# Shaping a minibinder for a sulfur carrier protein

The target, the molybdopterin synthase sulfur carrier subunit from Psychrobacter: MSITDATMDINILYFAGLADEAKCHEEKVTVRQSLSLTGLYEHLSQKHRFSRPQSQLRVAVNDYFVKWNEAIYDGDNVVFILPVAGG

The starting binder, 94 residues long: SPDSDAAARARRAAQVEFLSEAQLSLLKILRESAKRLLREMSREEARRELERIMREALEEAEEKMKEKGYNVEGLDEIEDFFRKFIRDIVRSNQ

Modelled complex:
Amino acid sequence: MSITDATMDINILYFAGLADEAKCHEEKVTVRQSLSLTGLYEHLSQKHRFSRPQSQLRVAVNDYFVKWNEAIYDGDNVVFILPVAGG
Amino acid sequence: SPDSDAAARARRAAQVEFLSEAQLSLLKILRESAKRLLREMSREEARRELERIMREALEEAEEKMKEKGYNVEGLDEIEDFFRKFIRDIVRSNQ
């Protein structure tokens, strides 16, 4: 068993107010391979003290919007988007 | 009227969806362009080119929103964010 086989690297891109709260637009994180998108957001929210609940966000993986139960894999690009009201 | 309220909610949801897709698309374009431009030219030249790319995309989005009868106010927020995004990635010079 290799210790590195239990983790994955995820490339995070923050948009709008989340980028302001994270104080960066991009971040690479190493997490357990079993971590869900919901778990990923909870982890990052605790790290950066985000003020926005998951319910206010959309998530995209590799340039496509996905459901929050979508599986993620090593090297994936994940974007959290805070929708802008059009009116 | 409940039918009038439902139609208004549907139209607002469609506007939010359009803006969300535009945000994701522009983010992809700018990120990819920045990687190339920062290798090929100075920071100031790359900033100007990225801002031009952003403005062209937002003008196209505005035209499409007007054709659909959407309120274009959300584009100002998107533009403000992307101006900051461009400044920050050019300063970071990854």

The binder's first helix lies across the target's Arg58, Asp63 and Phe65, while its third faces the target's Phe15, Asp20, His25 and Val84. Each design mutates the parent sequence, the best so far, and is compared with it. All structures and binding effects are computed estimates, untested by experiment.

## 1. What do aspartates do at positions 71 and 77?

With aspartate in place of both Asn71 and Glu77, the design is expected to bind far more weakly. In the parent, these loop and third-helix residues touch the target's Gly87 and Val84, respectively. The mutant has no reliable modeled pose, so the cause is unclear.

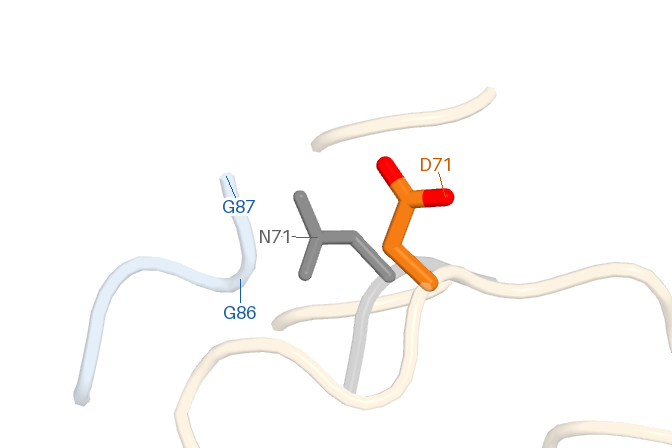
Aspartate in place of Asn71, overlaid on the parent's pose near target Gly86 and Gly87, with the old side chain gray, the new orange and target residues blue. Throughout, dashed lines are the polar contacts of just the one model drawn; the discussion ignores those that don't recur across predictions.

## 2. How replaceable are Leu24 and Leu27?

Methionine in place of Leu24 and glutamine in place of Leu27 are expected to reduce affinity sharply. Leu24 rests against target Ala60, Phe65 and Ile81, and Leu27 against target Leu13 and Phe15. No dependable pose emerges, but this greasy surface plausibly disfavors a polar glutamine.

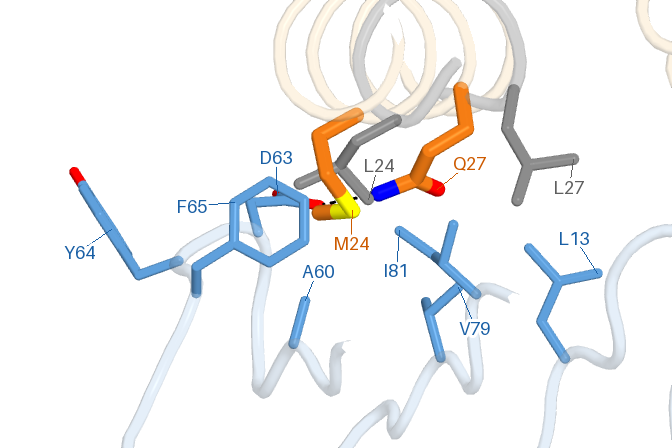
Methionine 24 and glutamine 27 with target Leu13, Phe65 and Ile81.

## 3. What about leucines at 20 and 85?

Leucine in place of both Ser20 and Phe85 comes out ahead in the prediction, and both mutations join the parent sequence. Where serine meets only target Phe65, Leu20 also reaches Arg58, Ile81 and Pro83, probably burying more nonpolar surface. Leu85 keeps the contact with target His25, and neighboring Leu24 trades target Ile81 for Asp63.

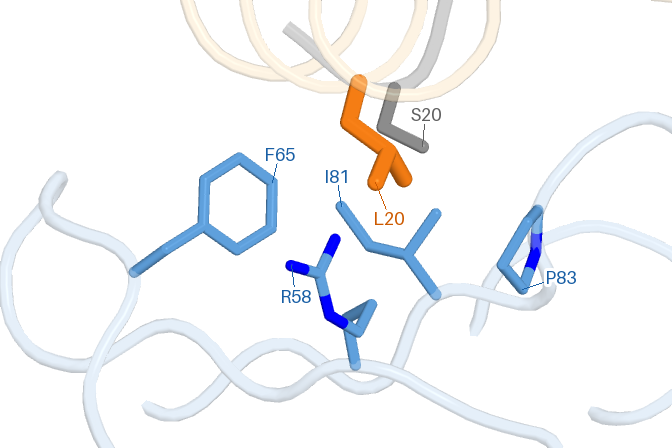
Leucine in place of Ser20 among target Arg58, Phe65, Ile81 and Pro83.

## 4. What if one ring is added and another removed?

Phenylalanine in place of Glu21, with valine in place of Phe82, is expected to give a weaker binder. Position 21 still touches target Phe65, and 82 still touches target Phe15, though valine may cover that ring less well.

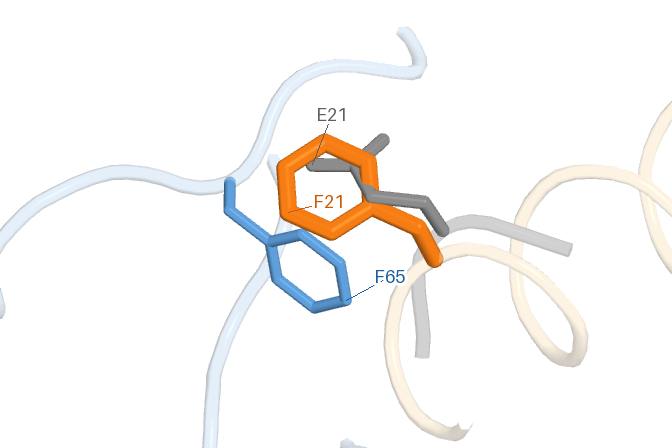
Phenylalanine in place of Glu21 beside target Phe65.

## 5. How do lysine and isoleucine fare in the third helix?

Lysine in place of Glu73 and isoleucine in place of Phe82 fall far behind in the prediction. Glu73 only grazes target Gly87, making the loss of the ring against target Phe15 the likelier cause, though no trustworthy pose is available to check.

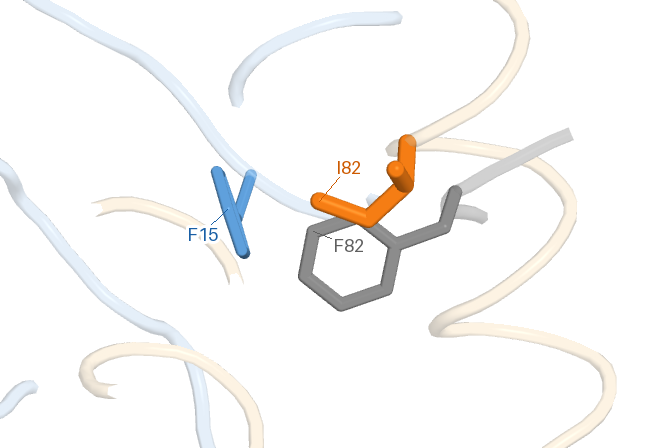
Isoleucine in place of Phe82 with target Phe15.

## 6. Do flexible hydrophobic residues suit 21 and 82?

Leucine in place of Glu21 and methionine in place of Phe82 are expected to lower affinity. They retain their respective target partners, Phe65 and Phe15. The binder's Glu32 now sits near the target's Asp63, a possible source of repulsion.

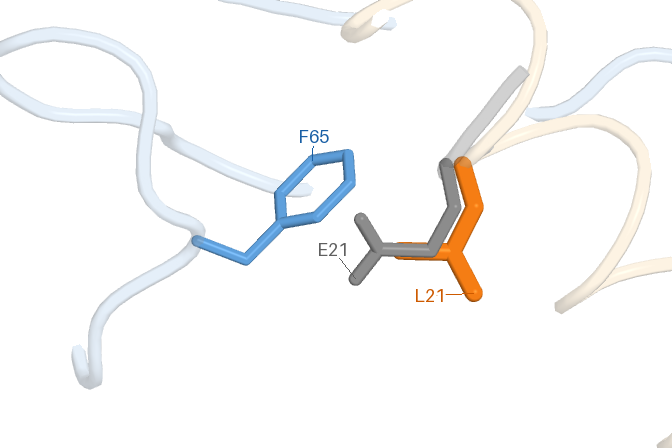
Leucine in place of Glu21 beside target Phe65.

## 7. What happens with polar substitutions at 73 and 81?

With arginine in place of Glu73 and glutamine in place of Phe81, the design is expected to be a much stronger binder, and it becomes the parent sequence. Arg73 has no steady partner, while Gln81 keeps target Phe15 and Ala16 but releases His25. Binder Leu24 regains target Ile81, and Leu85 reaches target Phe15. Removing a bulky ring may let the helices settle, but neither mutation is tested alone.

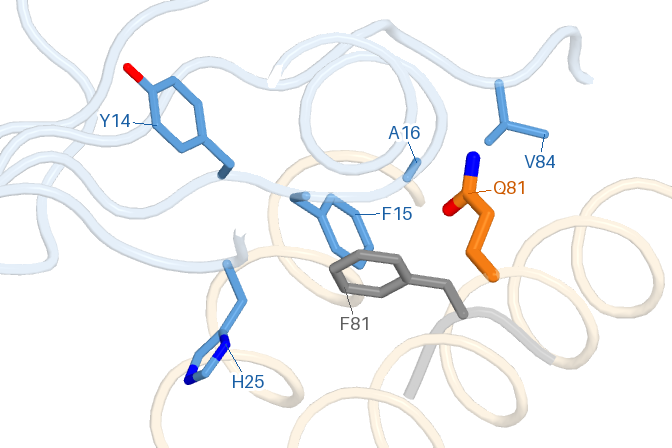
Glutamine in place of Phe81 near target Phe15, Ala16 and His25.

## 8. How do methionine at 20 and proline at 78 behave?

Methionine in place of Leu20 and proline in place of Ile78 come out behind in the prediction. Met20 touches more of the target, adding Ile81 and Leu82. Pro78 still meets target Val84, but the binder's Glu77 loses that contact, perhaps because proline, lacking a backbone hydrogen-bond donor, disturbs the helix.

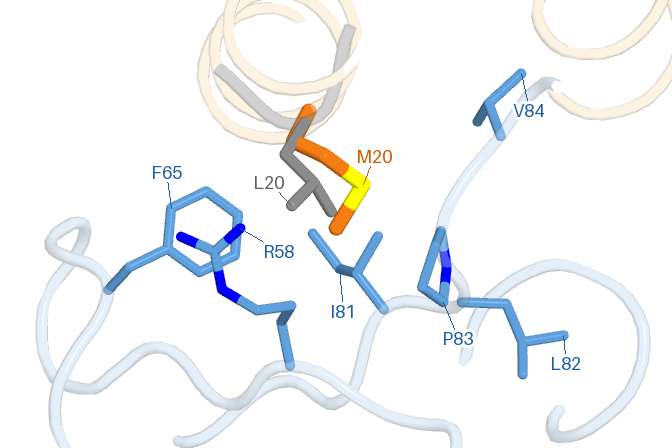
Methionine in place of Leu20 near target Phe65, Ile81 and Leu82.

## 9. Does side-chain size matter at 17 and 82?

Aspartate in place of Glu17, with leucine in place of Phe82, is expected to reduce affinity. The salt bridge to target Arg58 fades to a glancing contact, presumably because aspartate is one carbon shorter. Leu82 still meets target Phe15, without aromatic character.

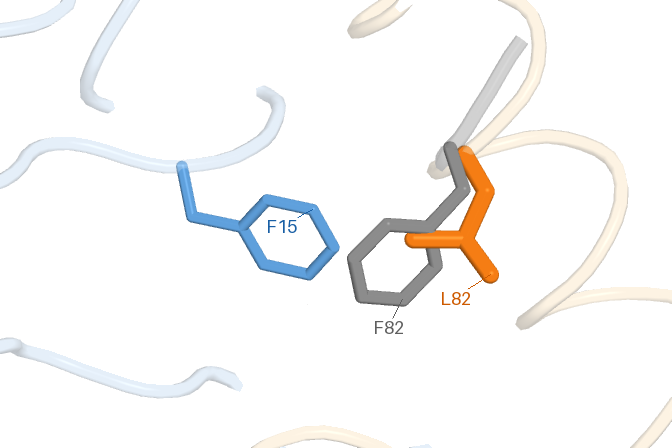
Leucine in place of Phe82 beside target Phe15.

## 10. What comes of shrinking 24 and enlarging 77?

Valine in place of Leu24 and tyrosine in place of Glu77 are expected to yield a far weaker binder. Valine loses target Ala60 and Tyr64, suggesting it underfills the space. Tyr77 stays against target Val84, but the salt bridge from binder Lys84 to target Asp20 disappears.

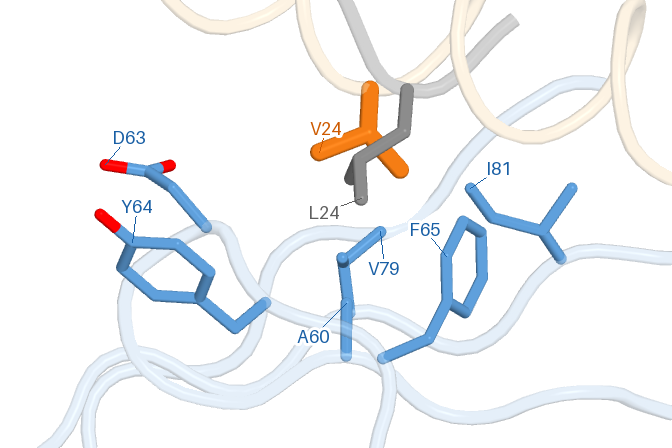
Valine in place of Leu24 near target Ala60, Tyr64 and Phe65.

## 11. What do conservative changes at 71 and 84 do?

Aspartate in place of Asn71 and arginine in place of Lys84 leave predicted affinity about unchanged, and the parent stays. Asp71 rests on target Gly87, and arginine preserves the salt bridge to target Asp20. This hints that Asp77 was the problem in design 1, although the parent differs.

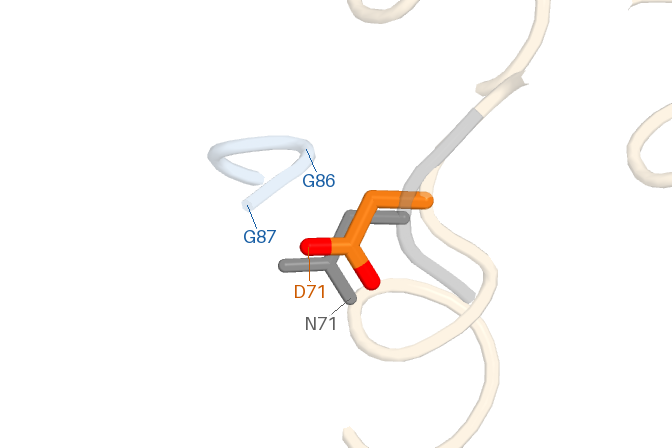
Aspartate in place of Asn71 beside target Gly86 and Gly87.

## 12. Can positions 19 and 31 trade polarity?

With asparagine in place of Leu19 and leucine in place of Arg31, the design comes out far behind in the prediction. Asn19 exchanges packing against target Val84 for a hydrogen bond to its backbone. Leu31 still touches target Leu13 but cannot reproduce arginine's hydrogen bonds to the backbone of target Tyr14 and His25.

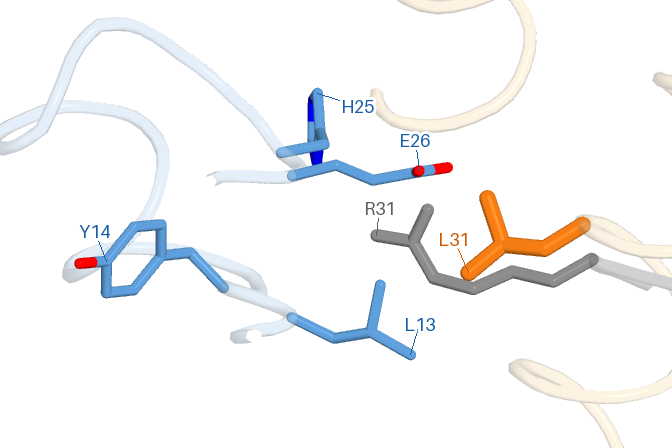
Leucine in place of Arg31 near target Leu13, Tyr14 and His25.

## 13. What does alanine at 21 do alongside methionine at 82?

Alanine in place of Glu21 and methionine in place of Phe82 are expected to weaken binding. Alanine hardly reaches target Phe65. Met82 stays on target Phe15 while binder Leu85 slips off it, so both target rings may be less well covered.

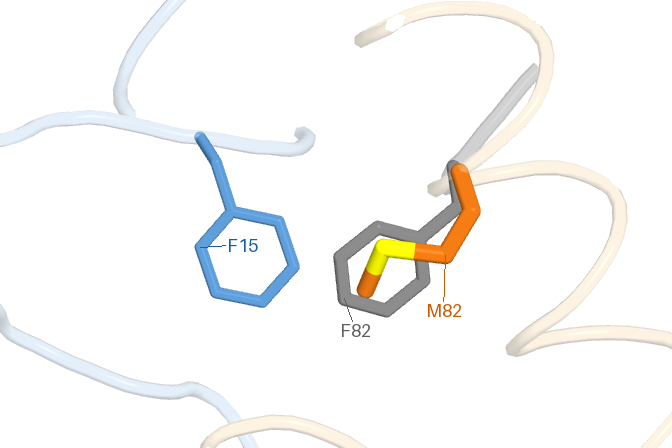
Methionine in place of Phe82 beside target Phe15.

## 14. What is the effect of neutralizing 28 and 31?

Threonine in place of Lys28 and leucine in place of Arg31 give an expected drop in affinity. A salt bridge to target Asp63 becomes a hydrogen bond, and Arg31's bonds to the target backbone vanish again. The drop is smaller than in design 12, suggesting that Asn19 carried its own cost there.

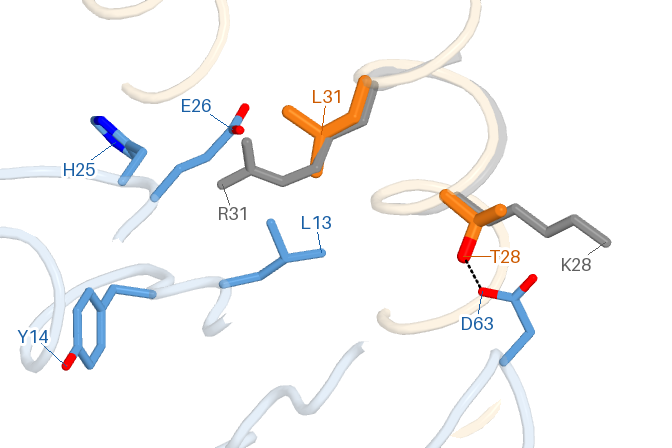
Threonine 28 and leucine 31 near target Asp63, Tyr14 and His25.

## 15. How much do the charges at 17 and 84 matter?

Histidine in place of Glu17 and leucine in place of Lys84 are expected to reduce affinity greatly. The salt bridges to target Arg58 and Asp20 both go, and neither replacement finds a lasting contact. Charge pairing probably helps anchor both helices.

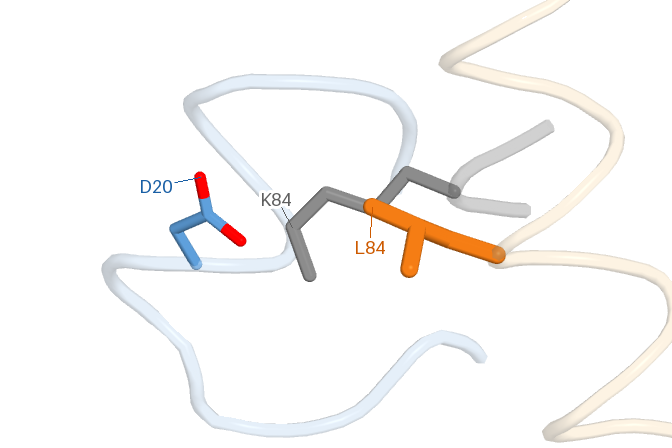
Leucine in place of Lys84 with target Asp20.

## 16. How do isoleucine at 21 and glutamate at 88 compare?

Isoleucine in place of Glu21, with glutamate in place of Asp88, comes out behind in the prediction. Ile21 only brushes target Phe65. Glu88 exchanges a like-charge encounter with target Asp20 for contact with His25, which seems harmless, so position 21 is the likelier cause.

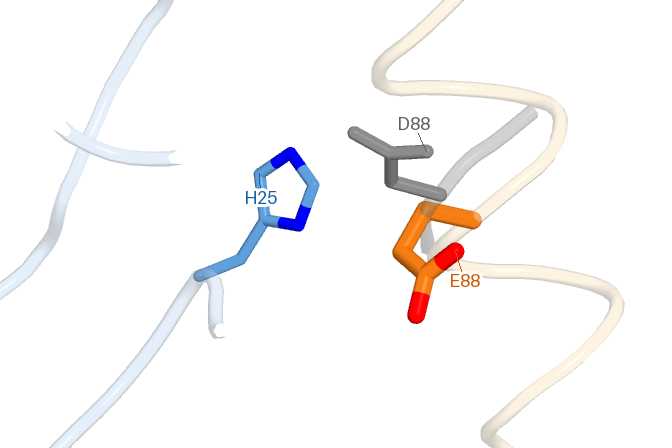
Glutamate in place of Asp88 beside target His25.

## 17. What does reversing two charges do?

Arginine in place of both Glu60 and Asp88 is expected to leave affinity much the same, and neither is kept. Position 60, in the second helix, has no steady target contact either way. Arg88 forms a salt bridge with target Asp20 and lies against Ala19 and His25. The contacts don't explain why no gain follows.

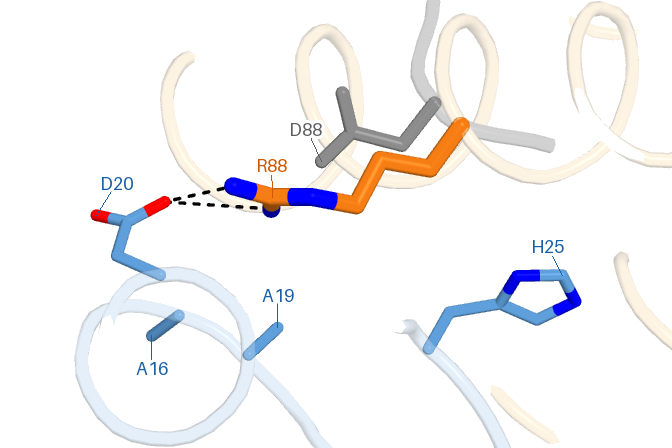
Arginine in place of Asp88 near target Ala19, Asp20 and His25.

## 18. What if arginine at 88 is paired with histidine at 85?

Histidine in place of Leu85 and arginine in place of Asp88 are expected to enhance affinity, and both enter the parent sequence. His85 touches target His25 as well as Phe15. Arg88 turns likely repulsion from target Asp20 into a salt bridge, and binder Leu27 shifts onto target Leu13, Phe15 and Ile81. Given design 17, histidine or the combination probably makes the difference.

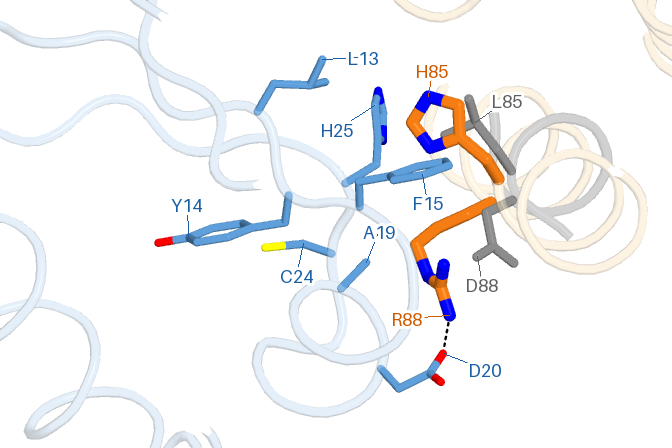
Histidine 85 and arginine 88 near target Phe15, Asp20 and His25.

## 19. Can the ring move from 82 to 81?

With phenylalanine in place of Gln81 and valine in place of Phe82, the design is expected to be a much weaker binder. Both parent residues touch target Phe15, and the mutant lacks a credible pose. The result fits the earlier pattern, in which every design replacing Phe82 falls behind.

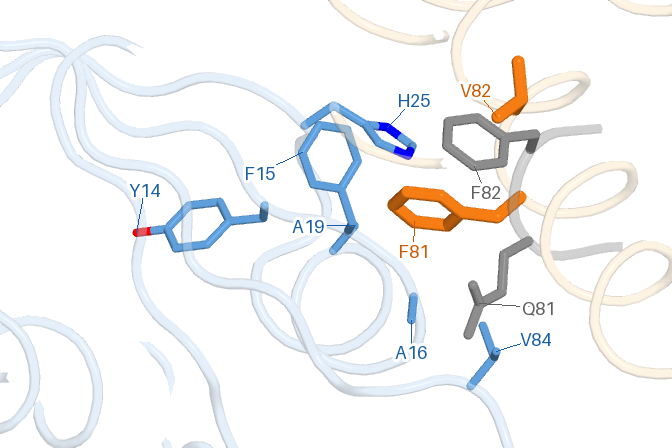
Phenylalanine 81 and valine 82 with target Phe15 and Ala16.

## What does this target want from a binder?

The best sequence overall is design 18: SPDSDAAARARRAAQVEFLLEAQLSLLKILRESAKRLLREMSREEARRELERIMREALEEAEEKMKEKGYNVRGLDEIEDQFRKHIRRIVRSNQ

It carries Leu20, Arg73, Gln81, His85 and Arg88, has a confidently modeled interface, and is expected to bind far more strongly than the starting design.

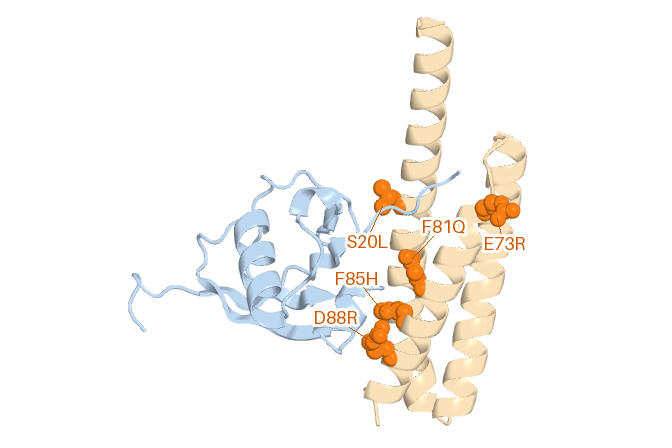
The final complex, with the target pale blue, the binder pale orange and side chains that differ from the start as orange spheres.

Since mutations come in pairs, preferences at single positions are inferences. In the first helix, the predictions favor leucines at 20, 24 and 27, covering the target's Phe65, Ile81, Leu13 and Phe15. Around them, they favor Glu17 paired with target Arg58, Glu21 against target Phe65, and Lys28 and Arg31 near target Asp63.

In the third helix, they favor Phe82 against target Phe15, flanked by Gln81 and His85, with positive residues at 84 and 88 toward target Asp20.

They disfavor aliphatic replacements for Phe82, hydrophobic residues at 21 or 31, a smaller side chain at 24, proline at 78, and changes that break the salt bridges to target Arg58 and Asp20.